Reading a nanobody's interface with a DUF3127 protein

The target is a DUF3127 domain-containing protein from Phocaeicola salanitronis, and the sequence used may be just one domain of it. The site spans several strands and neighboring loops. The binder is a 121-residue nanobody. All structures and binding effects here are evaluated by computer modelling, not measured.

Target sequence: MKAFLKIERCGEVFSVRSEKAEQGTISKRVVTLSDWCGRYPDRYVAVMLGAVAEADIHPEDIIYGELRFQTHDHNEQTYQDITLVNFVKLGNEEN

Starting nanobody: QVQLVESGGGLVQPGGSLRLSCAASGIISDVYLMGWYRQAPGKQRELVARSITEELPEYADSVKGRFTISRDNDKSTVYLQMNSLKPEDTAVYYCNIIEIYLGQGYSKDSWGQGTQVTVSS

Numbering runs sequentially along each chain, not by an antibody scheme. The site's strand residues are Lys2, Phe4, Tyr64, Glu66 and Asn86 to Lys89, and its loop residues are Trp36, Cys37, Leu90 and Asn92 to Glu94. Every replacement is made in the nanobody, and each mutant is built from and compared with the current lead, initially the starting design.

Would a mutant with arginine 50 to lysine, isoleucine 100 to valine and leucine 102 to methionine be preferred over the current lead? Arg50, in CDR2, grazes target Trp36. In CDR3, Ile100 packs against target Phe4, Tyr64 and Val88, while Leu102 meets target Lys2, Tyr64, Asn86 and Phe87, with a backbone hydrogen bond to Asn86. No; neither is predicted to bind better, so the lead stands. Lys50 settles against Trp36, Val100 keeps the same partners, and Met102 trades Lys2 and Asn86 for target Gly65. These conservative changes may roughly balance.

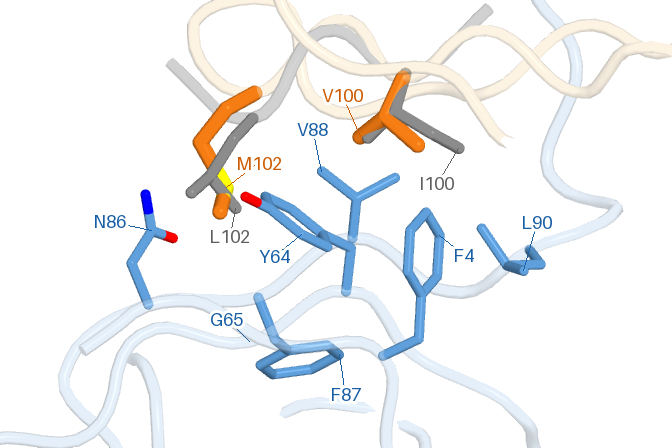
Leucine 102 to methionine and isoleucine 100 to valine near target Phe4, Tyr64 and Phe87, with old side chains gray, new ones orange and target residues blue. The close-ups each come from a single predicted structure, whose polar contacts are dashed; the discussion ignores those that don't recur across predictions.

Is a mutant with leucine 56 to aspartate, tyrosine 101 to phenylalanine and serine 107 to valine expected to keep, gain or lose binding? Leu56, in CDR2, rests on target Trp36 and Cys37. In CDR3, Tyr101 brushes target Val88, and Ser107 hydrogen-bonds to the backbones of target Gly91 and Asn92. It is predicted to gain binding and becomes the lead. Val107 keeps the backbone bond to Asn92 and packs against target Val88, Leu90 and Gly91. Asp56 touches target Gly38, Phe101 has no steady partner, and binder Leu33, Arg50 and Ile52 gain contacts with Trp36 or Cys37. Added nonpolar packing plausibly helps, though no single replacement can be credited.

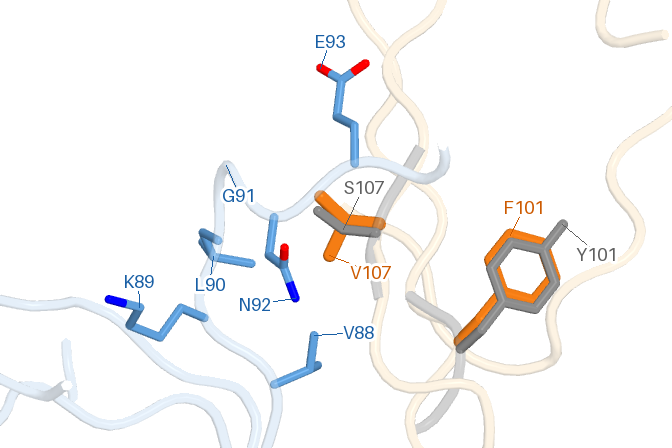
Serine 107 to valine and tyrosine 101 to phenylalanine beside target Val88 to Glu93.

Is binding lower or higher after arginine 50 to lysine, tyrosine 106 to isoleucine and aspartate 109 to asparagine? Arg50 lies on target Trp36. In CDR3, Tyr106 lies against target Glu93 and Glu94, and Asp109 sits by the like-charged Glu93. Lower, by prediction, so the lead stays. Lys50 adds a salt bridge to Glu93, but Ile106 only skims target Val88 and Asn109 only skims target Asn95. Losing the tyrosine's broad contact may outweigh the better charge pairing.

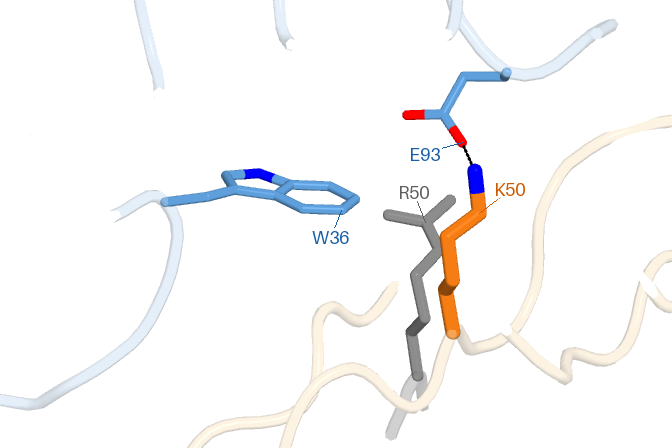
Arginine 50 to lysine with target Trp36 and Glu93.

Would you keep or drop a mutant with tyrosine 32 to arginine, isoleucine 100 to phenylalanine and aspartate 109 to glutamate? Tyr32, in CDR1, has no steady target contact, Ile100 sits on target Phe4 and Tyr64, and Asp109 adjoins target Glu93. Drop it; predicted binding suffers badly. No reliable pose emerges, so contacts cannot identify the cause.

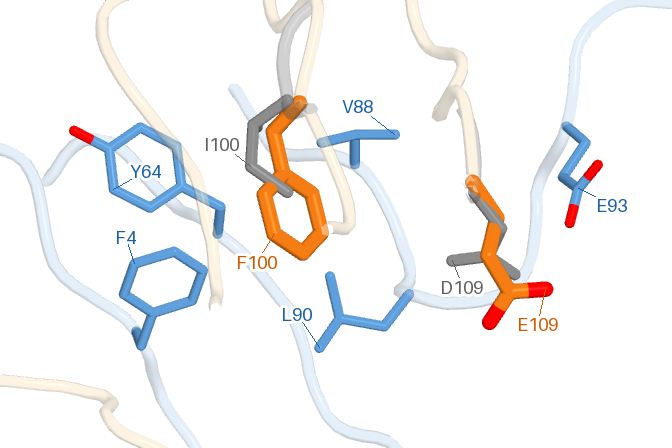
Isoleucine 100 to phenylalanine and aspartate 109 to glutamate, overlaid on the lead's pose near target Phe4, Tyr64 and Glu93.

Would isoleucine 100 to phenylalanine, glycine 103 to glutamate and aspartate 109 to glutamate be preferred over the current lead? Ile100 and Asp109 have the contacts just described, and Gly103, in CDR3, has no lasting partner. No, the lead is predicted to bind far better. The mutant again has no dependable pose. Both shared replacements, Phe100 and Glu109, are suspects.

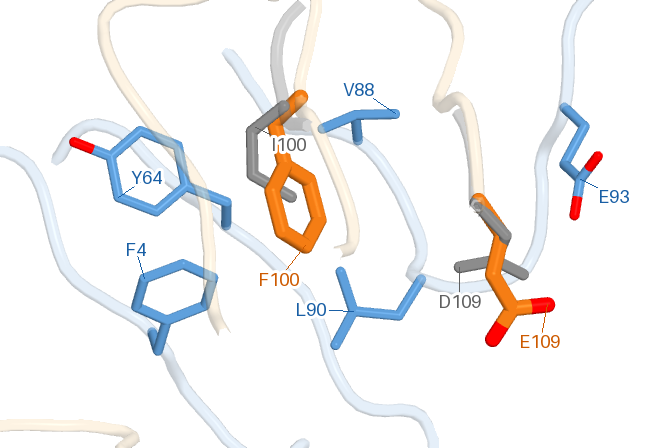
Isoleucine 100 to phenylalanine and aspartate 109 to glutamate, superposed on the lead's pose by target Phe4, Val88, Leu90 and Glu93.

What is expected of leucine 33 to lysine, leucine 102 to lysine and valine 107 to leucine: binding kept, gained or lost? Leu33, in CDR1, touches target Phe4 and Trp36. Leu102 meets target Lys2, Tyr64, Asn86 and Phe87, and Val107 runs along target Val88, Leu90, Gly91 and Asn92. A large loss is predicted, with no convincing pose, and the lead remains. Two charges placed against aromatic surfaces are probably costly, although Leu107 could contribute.

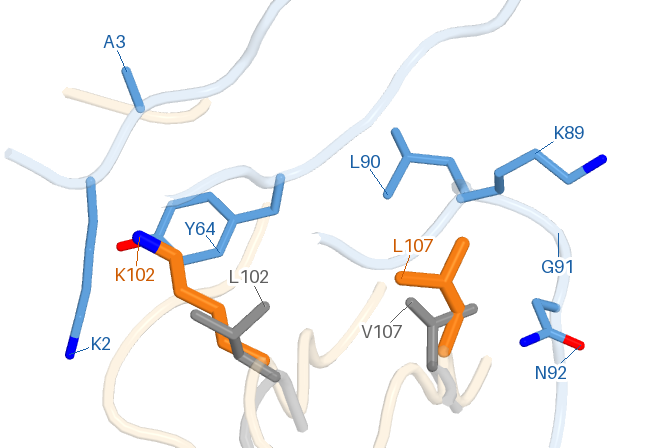
Leucine 102 to lysine and valine 107 to leucine, overlaid on the lead's pose near target Lys2, Tyr64 and Leu90.

Is binding lower or higher after leucine 102 to threonine alone? Leu102 reaches target Lys2, Tyr64, Asn86 and Phe87. Much lower, the model predicts, so the mutant is set aside. It cannot be placed with confidence. Threonine is shorter and more polar than leucine or the earlier methionine, suggesting that this position needs a long nonpolar side chain.

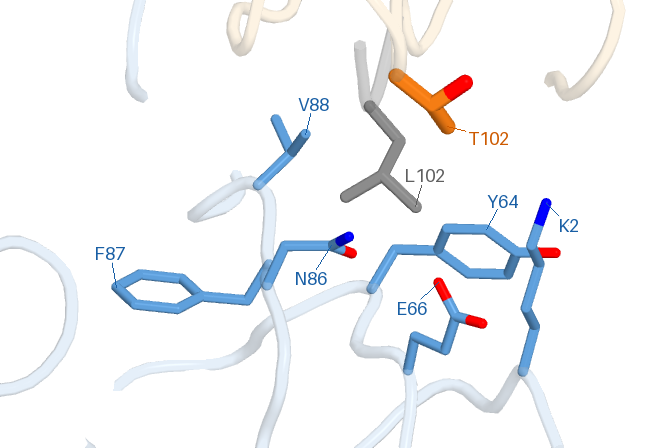
Leucine 102 to threonine among target Lys2, Tyr64, Asn86 and Phe87.

Would you keep or drop valine 31 to isoleucine? Val31, in CDR1, lies against target Phe4 and Tyr64. Either way; predicted binding hardly shifts, and the lead is retained. Ile31 touches the same two rings, so the extra carbon seems to fit without adding anything useful.

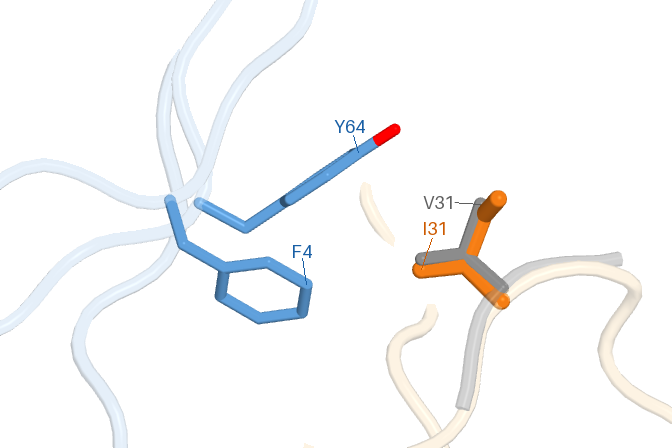
Valine 31 to isoleucine beside target Phe4 and Tyr64.

Would proline 57 to serine, glycine 103 to glutamate and aspartate 109 to glutamate be preferred over the current lead? Pro57, in CDR2, and Gly103 make no steady target contact, while Asp109 sits against target Glu93. Yes, this mutant is predicted to bind better and takes the lead. Glu109 loses the contact with Glu93, which may ease repulsion. Yet Glu103 approaches the like-charged target Glu66, Ser57 finds no partner, and binder Asp56 leaves target Gly38, so contacts explain the gain poorly. Since both glutamates are acceptable here, suspicion for the earlier losses shifts toward Phe100.

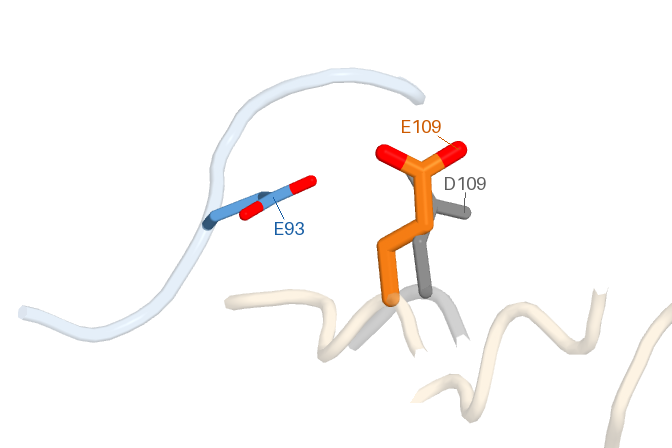
Aspartate 109 to glutamate with target Glu93.

Should glutamate 55 to aspartate, isoleucine 100 to phenylalanine and lysine 108 to arginine keep, gain or lose binding? Glu55, in CDR2, and Lys108, in CDR3, lack steady partners, while Ile100 contacts target Phe4 and Tyr64. The mutant is predicted to lose a great deal and is discarded. It has no trustworthy pose. Phe100 is again the common factor, though it has not been tested alone.

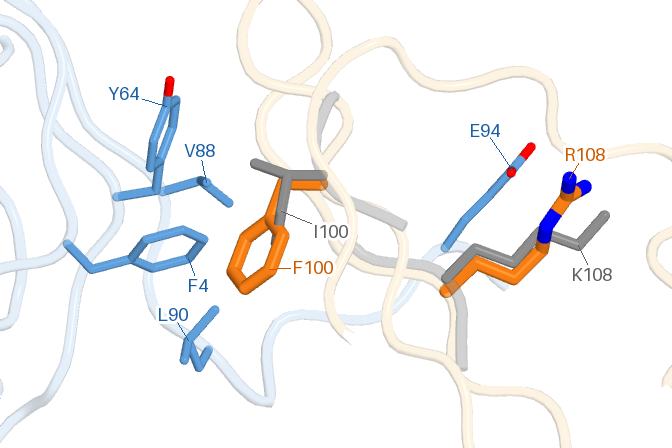
Isoleucine 100 to phenylalanine and lysine 108 to arginine, overlaid on the lead's pose near target Phe4, Tyr64 and Glu94.

Is binding lower or higher after aspartate 56 to serine, glutamate 58 to glutamine and valine 107 to tyrosine? Asp56 touches target Cys37, its CDR2 neighbor Glu58 grazes target Trp36, and Val107 rests on target Val88. Neither; the prediction is essentially the same, and the lead holds. Ser56 and Gln58 make only glancing contacts, while Tyr107 covers Val88 and target Leu90. Position 107 apparently has room for a ring.

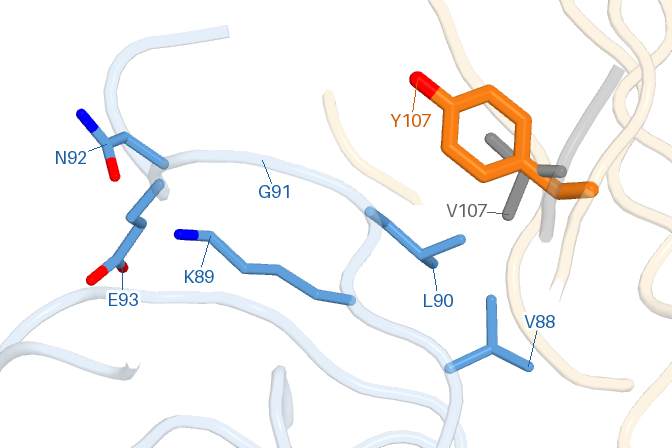
Valine 107 to tyrosine along target Val88 to Glu93.

Would you keep or drop isoleucine 100 to lysine? Ile100 packs against the rings of target Phe4 and Tyr64. Drop it; predicted binding falls sharply, and no credible pose remains. This lone replacement probably asks a charged group to give up water for a nonpolar patch that cannot compensate it.

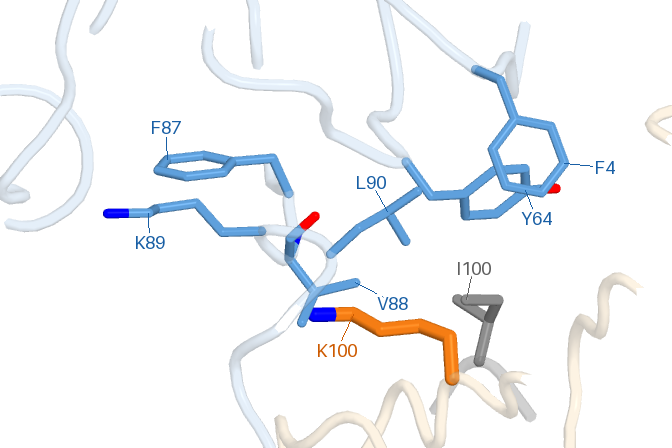
Isoleucine 100 to lysine, overlaid on the lead's pose among target Phe4, Tyr64, Val88 and Leu90.

Would glutamate 55 to aspartate be preferred over the current lead? Glu55 has no regular contact with the target. No; the two are predicted to bind about equally, so nothing is carried forward. Asp55 makes no steady contact either, and seems an unlikely cause of the earlier loss in which it took part.

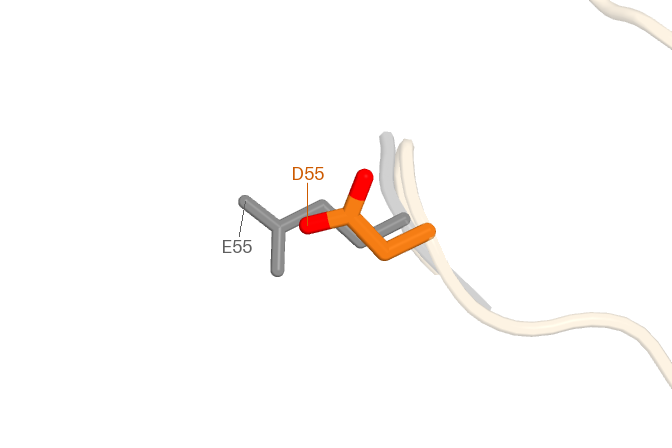
Glutamate 55 to aspartate, with no target residue near enough to draw.

Is tyrosine 32 to arginine expected to keep, gain or lose binding? Tyr32 has no lasting target partner. It is predicted to lose binding, leaving the lead in place. Arg32 has no partner either, but the nanobody adopts a different pose. Direct contacts do not explain this; the tyrosine may help shape the binding loops.

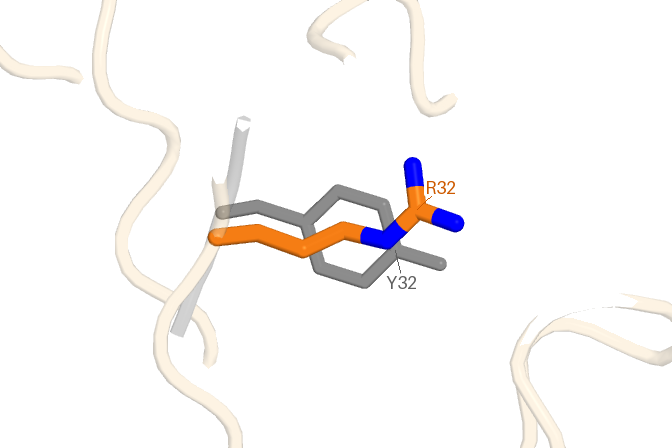
Tyrosine 32 to arginine, with the old binder overlaid on the new pose and no target residue near enough to draw.

Is binding lower or higher after isoleucine 100 to valine alone? Ile100 sits on target Phe4 and Tyr64. Higher, in the model, and this mutant becomes the lead. Val100 keeps both partners, and binder Val107 gains target Leu90, although binder Leu102 loses its backbone bond to target Asn86. The smaller side chain may let CDR3 settle more comfortably. The same replacement brought no net gain in the first mutant, so its benefit may depend on its company.

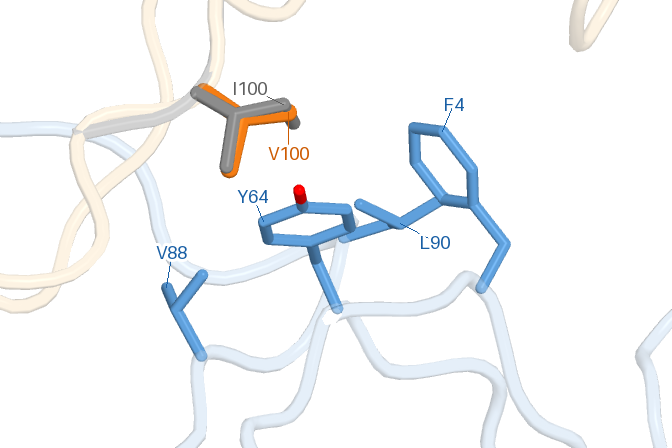
Isoleucine 100 to valine near target Phe4, Tyr64, Val88 and Leu90.

Would you keep or drop isoleucine 28 to threonine, tyrosine 32 to arginine and valine 100 to phenylalanine? Ile28 and Tyr32, both in CDR1, lack steady target contacts, and Val100 meets target Phe4 and Tyr64. Drop it; predicted binding is far weaker. Thr28 and Arg32 remain without partners. Phe100 keeps Phe4 but exchanges Tyr64 for target Trp36 and Leu90, while binder Val107 loses target Val88 and Leu90. Arg32, unfavorable alone, may share the blame with this rearrangement.

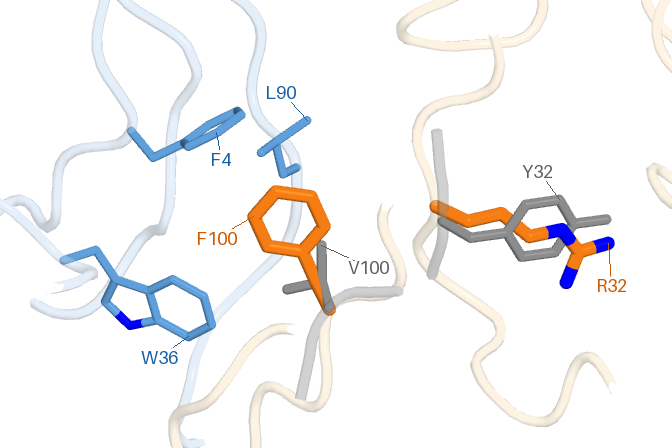
Valine 100 to phenylalanine and tyrosine 32 to arginine, with the old binder overlaid on the new pose near target Phe4, Trp36 and Leu90.

Would aspartate 56 to glycine, glycine 105 to lysine and valine 107 to glutamate be preferred over the current lead? Asp56 touches target Cys37, and Gly105, in CDR3, makes a backbone hydrogen bond to target Asn92. Val107 packs against target Val88, Leu90 and Glu93 and pairs its backbone with target Asn92 and Glu94. No, the lead is predicted to bind much better. The pose shifts: Gly56 loses contact, Lys105 only brushes the target around Phe87, and Glu107 is left with a hydrogen bond to the backbone of target Gly91. Losing both nonpolar packing and backbone pairing is a likely cause.

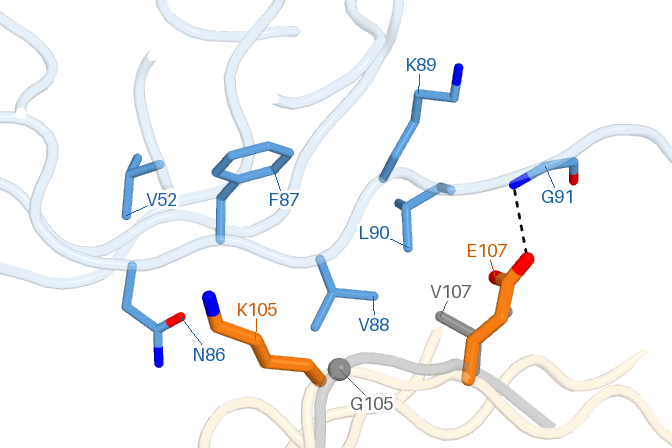
Valine 107 to glutamate and glycine 105 to lysine near target Val52 and Asn86 to Gly91.

Should leucine 33 to tyrosine keep, gain or lose binding? Leu33 nestles among target Phe4, Trp36 and Leu90. A large loss is predicted, so the lead is unchanged. The model finds no secure pose. A rigid ring with a polar tip may fit poorly where leucine fits well.

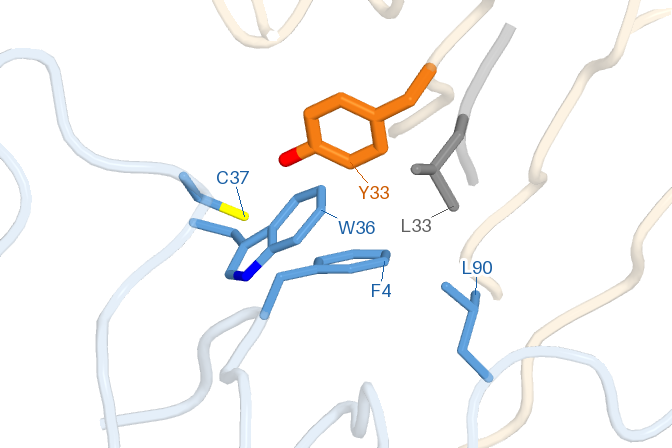
Leucine 33 to tyrosine among target Phe4, Trp36, Cys37 and Leu90.

Is binding lower or higher after valine 100 to phenylalanine, glutamine 104 to leucine and lysine 108 to arginine? Val100 contacts target Phe4 and Tyr64, while Gln104 and Lys108, also in CDR3, have no steady partners. Neither; predicted binding is about the same, and the lead stays. Phe100 reaches target Phe4, Tyr64, Val88 and Leu90, and Leu104 and Arg108 make no lasting contact. Binder Leu102 and Tyr106 gain hydrogen bonds to target Asn86 and Glu94, but binder Val107 loses Val88 and Leu90, and binder Ile52 loses Phe4. These changes may cancel. Phenylalanine can therefore fit at position 100 in some settings, though contacts do not reveal why this one permits it.

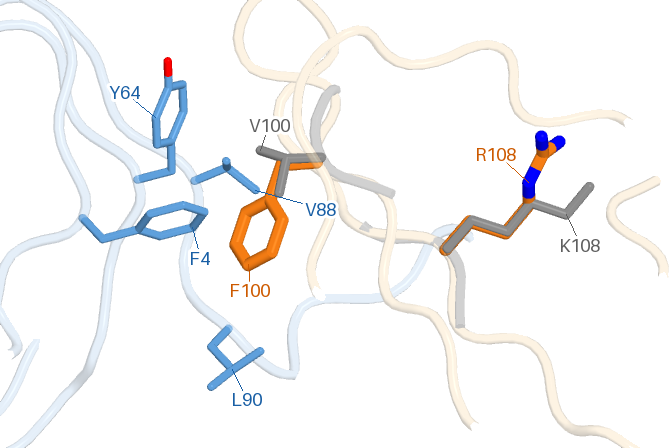
Valine 100 to phenylalanine and lysine 108 to arginine near target Phe4, Tyr64, Val88 and Leu90.

The best design overall is the lead produced by isoleucine 100 to valine, which also carries Asp56, Ser57, Phe101, Glu103, Val107 and Glu109. It is predicted to bind far better than the start, with a moderately confident interface.

Its sequence is: QVQLVESGGGLVQPGGSLRLSCAASGIISDVYLMGWYRQAPGKQRELVARSITEEDSEYADSVKGRFTISRDNDKSTVYLQMNSLKPEDTAVYYCNIIEVFLEQGYVKESWGQGTQVTVSS

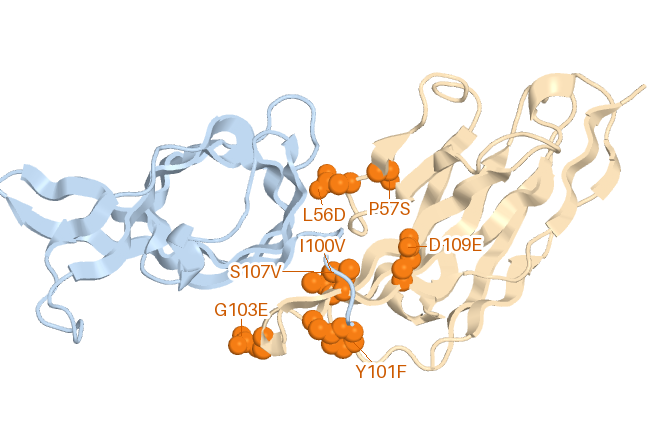
The final complex, with the target pale blue, the binder pale orange and side chains that differ from the start as orange spheres.

For this target, the predictions favor nonpolar side chains over Phe4, Trp36, Tyr64, Phe87, Val88 and Leu90. On the binder, that means valine or isoleucine at 31, leucine at 33, a compact valine at 100 and leucine, or perhaps methionine, at 102. Binder Arg50, Ile52 and Asp56 cover the target's Trp36 and Cys37 loop. Binder positions 105 to 107 follow the target's Asn92 to Glu94, where the favored arrangement preserves backbone hydrogen bonds, with tyrosine at 106 and valine, or possibly tyrosine, at 107.

The predictions disfavor lysine at binder position 100, threonine at 102, tyrosine at 33 and arginine at 32, even though that position makes no steady contact. Charges at 33, 102, 105 and 107 appear only in combinations predicted to bind far worse, and phenylalanine at 100 is risky. Charge matching at the rim seems secondary, since the best design retains Glu103 and Glu109 near target Glu66 and Glu93.